# Substitutions in a nanobody designed against ArsD

The target, the arsenical resistance operon repressor ArsD from Vibrio: MKAVKIYDPSMCCSSGVCGTDLDQSLVNFSADFTFLKENGADIKRFNLAQEPMAFVENQAVAAFLEAVGEKGLPVTIVDGNIVLTHRYPSREELKSWASIELNEGTKKPMRCCSSSCSC

The starting nanobody: EVKLVESGGGLVQPGGSLRLSCAASGSISSFNLMGWYRQTPGKQRDLVADITIFGSPYYGDSVKGRFTISRDNTKNTVYLQMNSLKPEDTAVYYCYGISAGNSAYWGQGTQVTVSS

Structure prediction before any mutation:
């Protein structure tokens, strides 16, 4: 099992939907993160503004901030290794690192199978 | 003792190319991350590019499409191929790295000058 840890930059809204300015990559990542976490992936997010101790306690992240600075965030750590810098991972990258095989078109089960339903 | 040593800087005409190298000296097994930043006189440092041990590159917007970063993990060496050089690329280029032991390292810098 591989633990995936994503270290967010300082921001007021981790969903990417904050006021009128949308960061589409952050919106997409936040949805992918939630989906994979709800499906059993061992993934975590930490926000620099809200959880600064998490950044200090992870020695790879602390070294990254010392060398690169906050401009390098977000940074992704898998099994203590820096695997991605300066951007959020894609759904495919998250699935690969979290060792979770999920179909992209996964949807809720169909409940409409009676003769009176217009399925 | 671990040191990062840059090479490959110099004077080049606009439109020209240079290849920078940065090698780790000393007893160290690997680097999680290696990269480059540059310092222009009178300006803040500019993050140029970095690359993870797994080969995932990042490029700053001002160099994307013109510069290519690569690394040789067996030699603990990172390379920066700089093409289509412009006068605004003139700077001291510094190598940096994060070891597998989570220590940060910086080089002494190499001058790149783009002038006709």
């Amino acid at each position: 099992m591989k633990a995936v840890k994503i270290y967010d930059p300082s921001m007021c809204c981790s969903s990417g939907v904050c006021g009128t300015d949308l960061d589409q990559s952050l919106v997409n990542f936040s949805a992918d993160f939630t989906f994979l976490k709800e499906n059993g992936a061992d993934i975590k997010r930490f926000n620099l503004a809200q959880e600064p101790m998490a950044f200090v306690e992870n020695q790879a992240v602390a070294a990254f901030l010392e060398a690169v600075g906050e401009k390098g965030l977000p940074v992704t750590i898998v099994d203590g290794n820096i695997v991605l810098t300066h951007r959020y991972p894609s759904r495919e990258e998250l699935k690969s690192w979290a060792s979770i095989e999920l179909n992209e078109g996964t949807k809720k089960p169909m409940r409409c199978c009676s003769s009176s339903c217009s399925c | 003792e671990v040191k990062l040593v840059e090479s490959g800087g110099g004077l080049v005409q606009p439109g020209g190319s240079l290849r920078l190298s940065c090698a780790a000296s000393g007893s160290i097994s690997s680097f999680n991350l290696m990269g480059w930043y540059r310092q222009t006189p009178g300006k803040q440092r500019d993050l140029v590019a970095d690359i993870t041990i797994f080969g995932s590159p990042y490029y700053g917007d001002s160099v994307k499409g013109r510069f290519t970063i690569s690394r040789d993990n067996t030699k603990n060496t990172v390379y920066l191929q700089m093409n289509s050089l412009k006068p605004e690329d003139t700077a001291v280029y510094y190598c940096y790295g994060i070891s597998a032991g989570n220590s940060a390292y910086w080089g002494q810098g190499t001058q790149v000058t783009v002038s006709s």

The site combined a target helix bearing Ala63, Phe64, Glu66, Ala67 and Val68 with a strand from Asn81 to Thr85, followed by His86. The nanobody's third binding loop, CDR3, lay mainly against the helix, CDR2 met the strand, and CDR1 touched both.

All structures and binding outcomes here came from computation, not experiment. Numbering is sequential along each chain, without an antibody scheme. Every substitution was in the nanobody, and each mutant was compared with the parent sequence, the best design up to that point.

## Alanine in place of Ser56, phenylalanine in place of Tyr58

This mutant was predicted to be tolerated, and the parent sequence stayed unchanged. In CDR2, position 56 still grazed target Val83, and the ring at 58 still rested on target His86, suggesting that neither hydroxyl was essential.

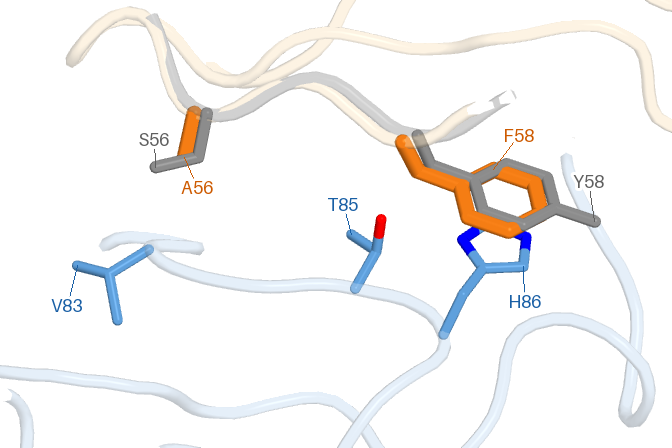
Phenylalanine at 58 and alanine at 56 near target Val83, Thr85 and His86, with old side chains gray, new ones orange and target residues blue. In every panel, a dashed line is a polar contact in that particular model; the text goes by what most predictions agree on, which may be fewer bonds.

## Aspartate in place of Thr52, glutamine in place of Ser103

The pair was predicted to be severely damaging and was dropped. Thr52 in CDR2 had lain against target Ile82 and Val83, whereas Ser103 only brushed target Ala63. The mutant could not be placed reliably, perhaps because burying a charge beside hydrophobic residues is costly.

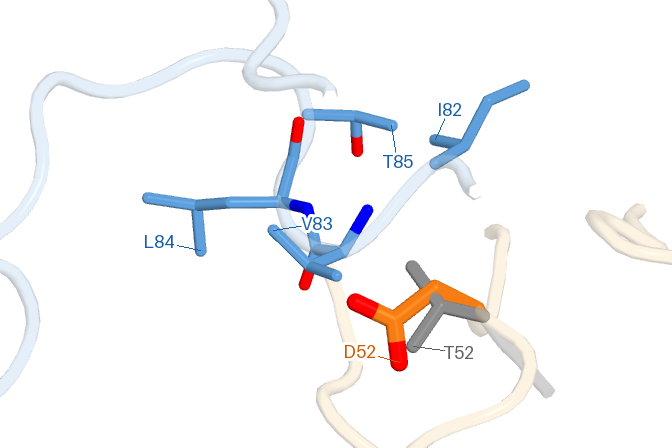
Aspartate at 52, overlaid on the parent's pose beside target Ile82 to Thr85.

## Asparagine in place of Thr52, phenylalanine in place of Ser103

By the model, this mutant was also far less likely to bind, with no dependable pose. Asparagine is neutral, so charge alone could not explain both results. Threonine's compact, branched shape may have mattered, although position 103 changed each time too.

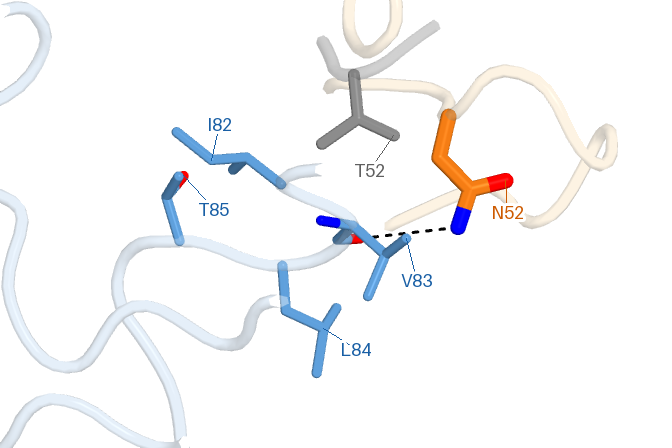
Asparagine at 52 beside target Ile82 to Thr85.

## Lysine in place of Tyr96, threonine in place of Asn102

These CDR3 substitutions were expected to hurt badly and were discarded. Tyr96 had contacted target Val68, and Asn102 target Gln59 and Ala60. Without a credible complex, their effects could not be separated.

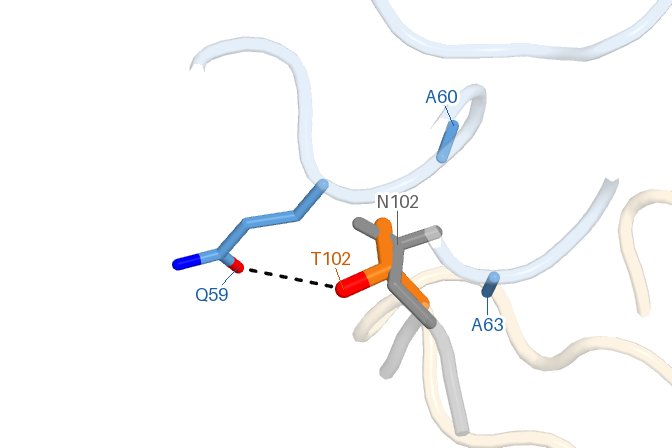
Threonine at 102 near target Gln59, Ala60 and Ala63.

## Valine in place of Ile98, arginine in place of Ala104

The model made this mutant less likely to bind. Ile98 had spanned target Ala63, Phe64, Ala67 and Ile82, but the shorter valine kept only Ile82. Arg104 added a salt bridge to target Glu66, which alanine had simply touched, yet this apparently could not offset the lost helix packing.

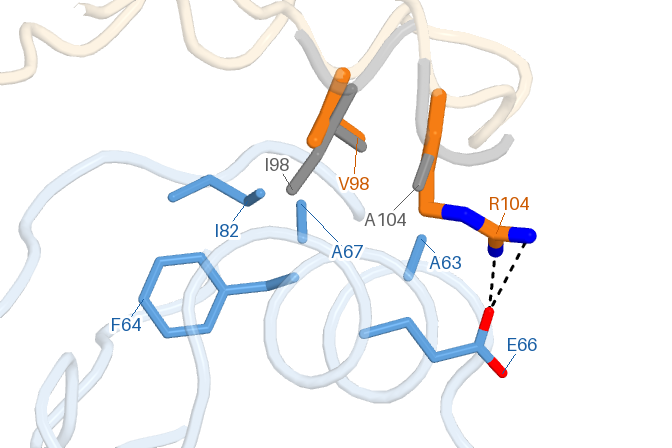
Valine at 98 and arginine at 104 with target Ala63, Phe64, Glu66, Ala67 and Ile82.

## Valine in place of Leu33, methionine in place of Tyr96

This combination was predicted to be damaging and was not kept. Leu33 in CDR1 had reached target Phe64 and Thr85, whereas valine merely skimmed Ile82. Met96 found no stable partner, and the nanobody shifted, separating its Thr52 and Phe54 from target Val83.

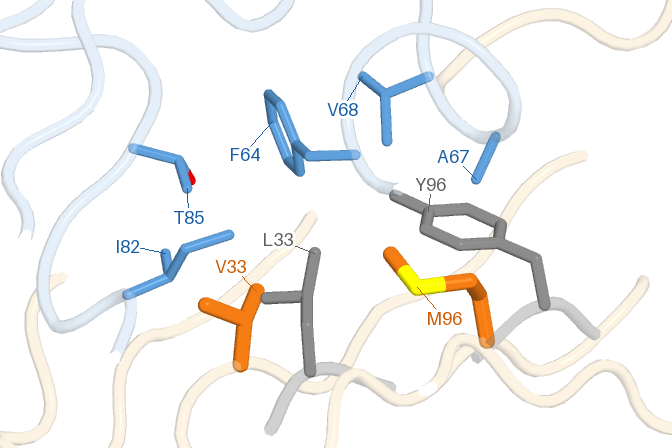
Valine at 33 and methionine at 96 with target Phe64, Ala67, Val68, Ile82 and Thr85.

## Lysine in place of Ile98, phenylalanine in place of Asn102

Binding became far less likely, by the model, and no reliable pose emerged. A charge where Ile98 had met a hydrophobic patch was a plausible cause, though the bulky ring at 102 could have contributed.

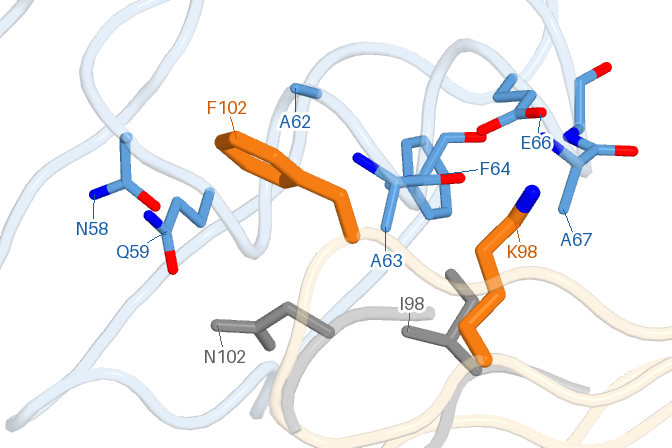
Phenylalanine at 102 and lysine at 98, overlaid on the parent's pose near target Gln59, Ala63, Phe64 and Ala67.

## Tyrosine in place of Asn32, methionine in place of Ile98

This mutant was expected to hurt binding greatly. Asn32 had rested on target Asn81, but the new contacts could not be established. Methionine is nonpolar, so either shape mattered at 98, or tyrosine was disruptive, or both.

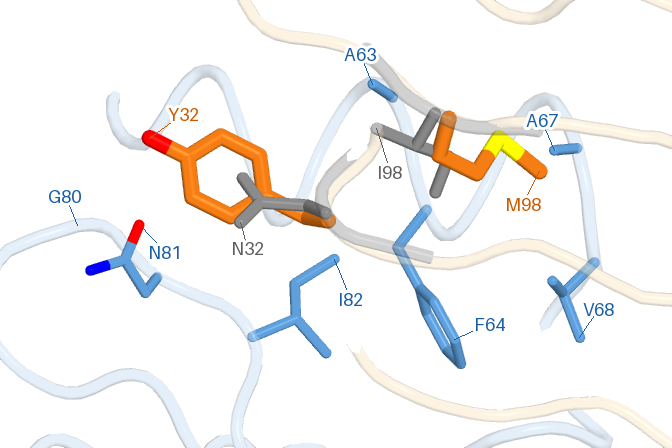
Methionine at 98 and tyrosine at 32, overlaid on the parent's pose near target Phe64, Ala67, Asn81 and Ile82.

## Tyrosine in place of Asp50, arginine in place of Ala104

The substitutions were predicted to be damaging, so the parent sequence stood. Tyr50 retained aspartate's hydrogen bond to target Thr85, added one to His86 and reached Phe64 and Val68. Arg104 again paired with target Glu66. However, nanobody Leu33, Tyr96 and Ile98 each lost packing, suggesting that the larger side chains disturbed the existing fit.

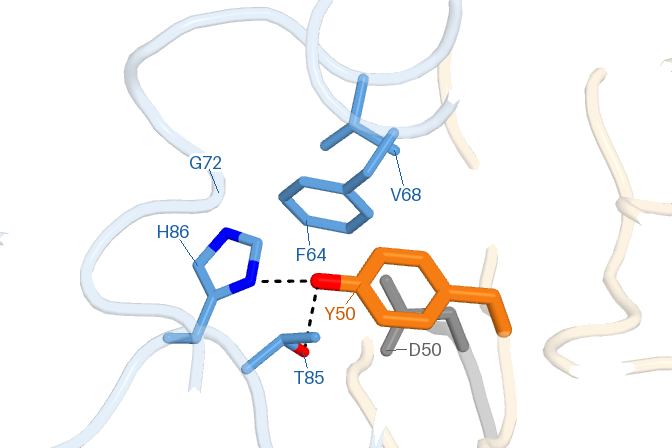
Tyrosine at 50 among target Phe64, Val68, Thr85 and His86.

## Glutamate in place of Thr52, alanine in place of Tyr96

Severe damage was predicted, with no trustworthy pose. The result echoed the earlier polar replacements of Thr52 against the target strand, although removing the Tyr96 ring confounded it.

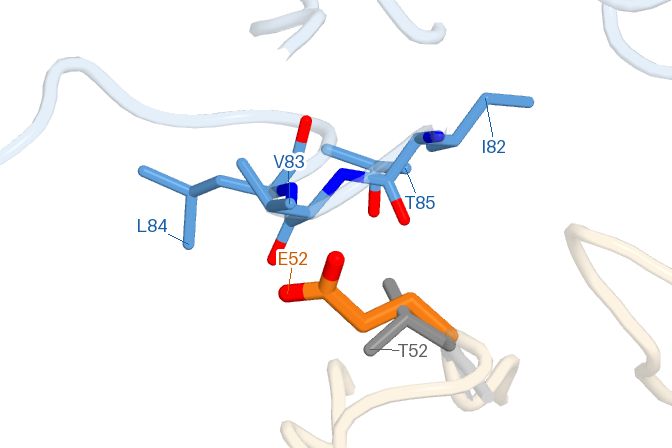
Glutamate at 52, overlaid on the parent's pose beside target Ile82 to Thr85.

## Aspartate in place of Asn32, asparagine in place of Tyr96

This mutant was about as likely to bind as the parent sequence, by the model, and was not adopted. Asp32 stayed against target Asn81 and gained a hydrogen bond to the Ile82 backbone. Asn96 gave up target Val68 and scarcely reached Ala67. Gain and loss may have cancelled.

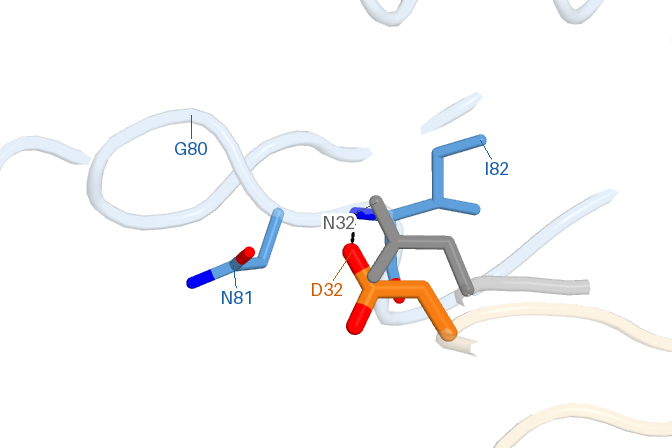
Aspartate at 32 beside target Gly80, Asn81 and Ile82.

## Tyrosine in place of Asn32, glutamine in place of Tyr96

The pair was expected to hurt and was set aside. Tyr32 touched target Val83 as well as Asn81, while Gln96 only grazed Phe64. The nanobody moved, gaining a salt bridge from its Asp46 to target Lys71 but losing, perhaps more importantly, Leu33's packing on Phe64 and that of Thr52 and Phe54 on Val83.

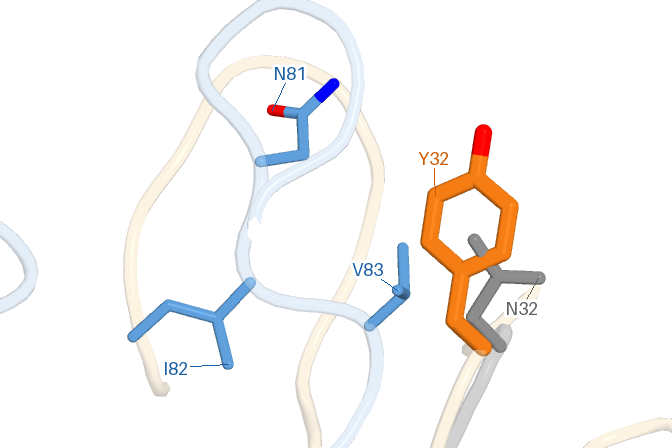
Tyrosine at 32 near target Asn81, Ile82 and Val83, with the parent overlaid on the new pose.

## Glutamine in place of Asn32, tyrosine in place of Ile53

This mutant was predicted to be advantageous and became the parent sequence. Glutamine, one methylene longer than asparagine, exchanged target Asn81 for packing against Ile82 and a hydrogen bond to its backbone. Position 53 made no lasting contact before or after, so Gln32 was the likelier contributor, though it was not tested alone.

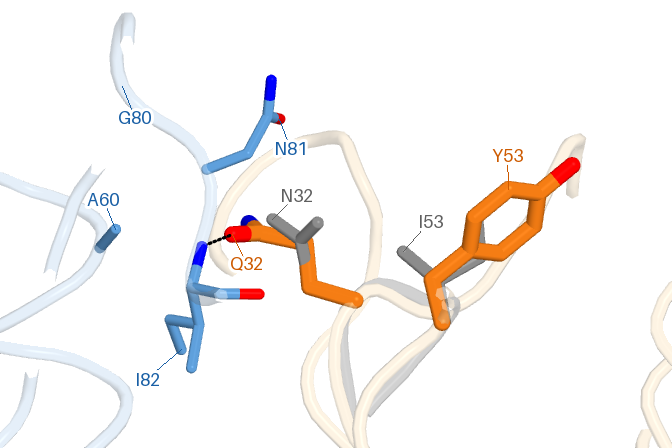
Glutamine at 32 and tyrosine at 53 with target Ala60, Gly80, Asn81 and Ile82.

## Isoleucine in place of Tyr58, arginine in place of Tyr96

Against the new parent sequence, this mutant was far less likely to bind, by the model. Position 58 traded target His86 for Leu84 and Thr85, and Ser56 lost a hydrogen bond to the target Val83 backbone. Arg96 only brushed target Phe64 and Val68, probably poor neighbors for a charge.

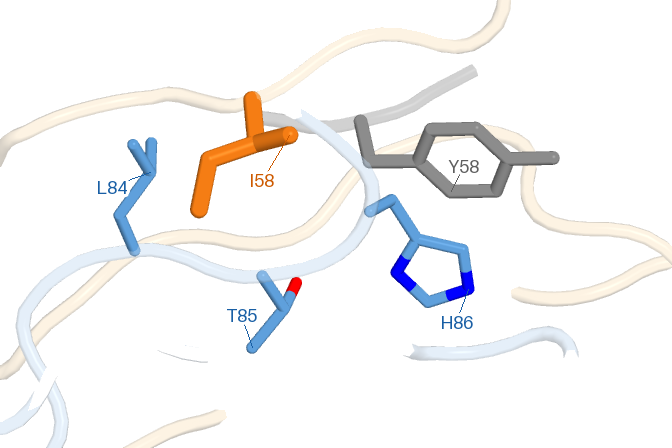
Isoleucine at 58 beside target Leu84, Thr85 and His86.

## Glutamine in place of Leu33, isoleucine in place of Tyr96

These substitutions were predicted to be highly damaging and were rejected. Gln33 kept target Phe64 and hydrogen-bonded to Thr85, but Ile96 made only glancing contact with Ala67. Nanobody Leu47 left target Val68, and Ile98 left Ala67 and Ile82. New polar bonds apparently did not repay the lost packing.

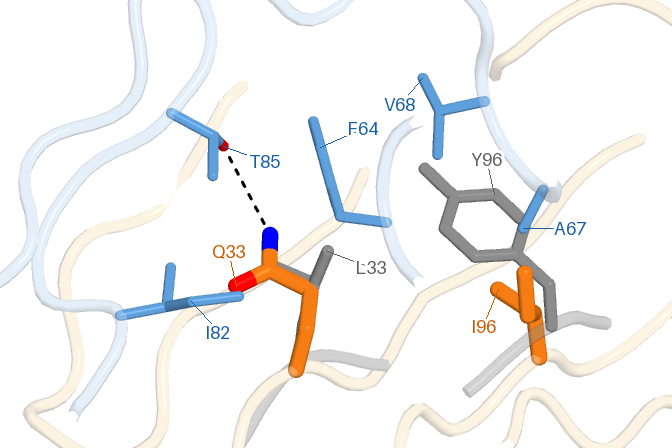
Glutamine at 33 and isoleucine at 96 with target Phe64, Ala67, Val68, Ile82 and Thr85.

## Isoleucine in place of Phe54, valine in place of Ala104

This pair was expected to help and was carried forward. Ile54 kept target Val83 and added Trp97, while Val104 added target Ala63 to Glu66 and Ala67. Thr52 gained a hydrogen bond to the target Val83 backbone, although Ile98 lost Ile82. Both branched, nonpolar side chains may have improved the fit.

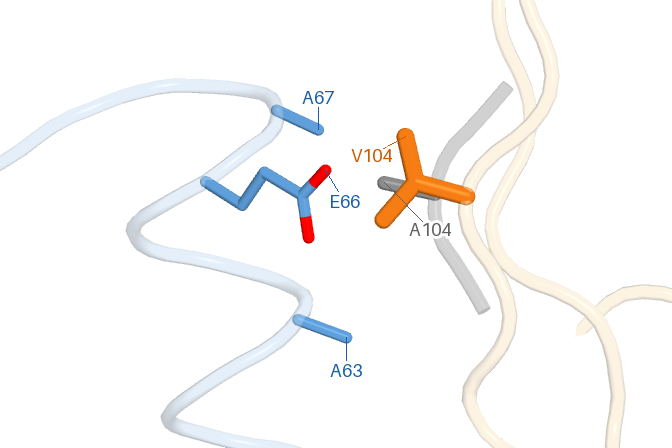
Valine at 104 against target Ala63, Glu66 and Ala67.

## The final design and what ArsD favored

The best design carried Gln32, Tyr53, Ile54 and Val104. By the model, it was far more likely to bind than the starting nanobody, with moderate confidence in its interface.

Its sequence: EVKLVESGGGLVQPGGSLRLSCAASGSISSFQLMGWYRQTPGKQRDLVADITYIGSPYYGDSVKGRFTISRDNTKNTVYLQMNSLKPEDTAVYYCYGISAGNSVYWGQGTQVTVSS

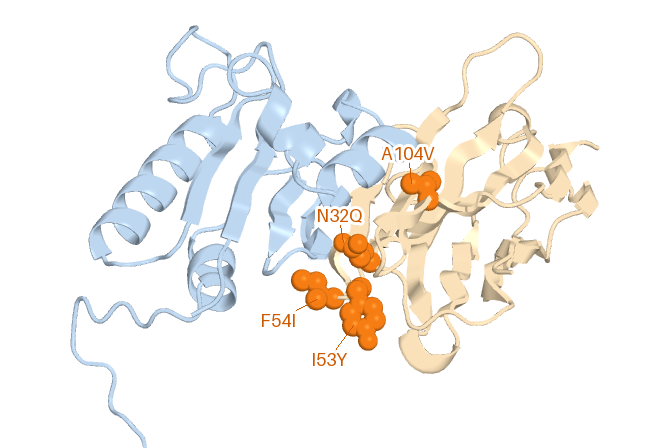
The final complex, with the target pale blue, the nanobody pale orange and the substituted side chains as orange spheres.

Against the target helix, the predictions favored nonpolar packing from nanobody Leu33, Ile98 and Val104. Tyr96 was best retained, although asparagine was tolerated there alongside Asp32. Along the target strand, they favored backbone hydrogen bonds from Gln32 and Thr52, a bond from Asp50 to target Thr85, a branched hydrophobic residue at 54 and an aromatic ring at 58.

Because substitutions came in pairs, the cautions remained inferences: avoid larger polar residues at 52, shortening or polarizing 33, replacing Ile98, and positive charge at 96. Added salt bridges and hydrogen bonds brought no predicted gain when the central packing loosened.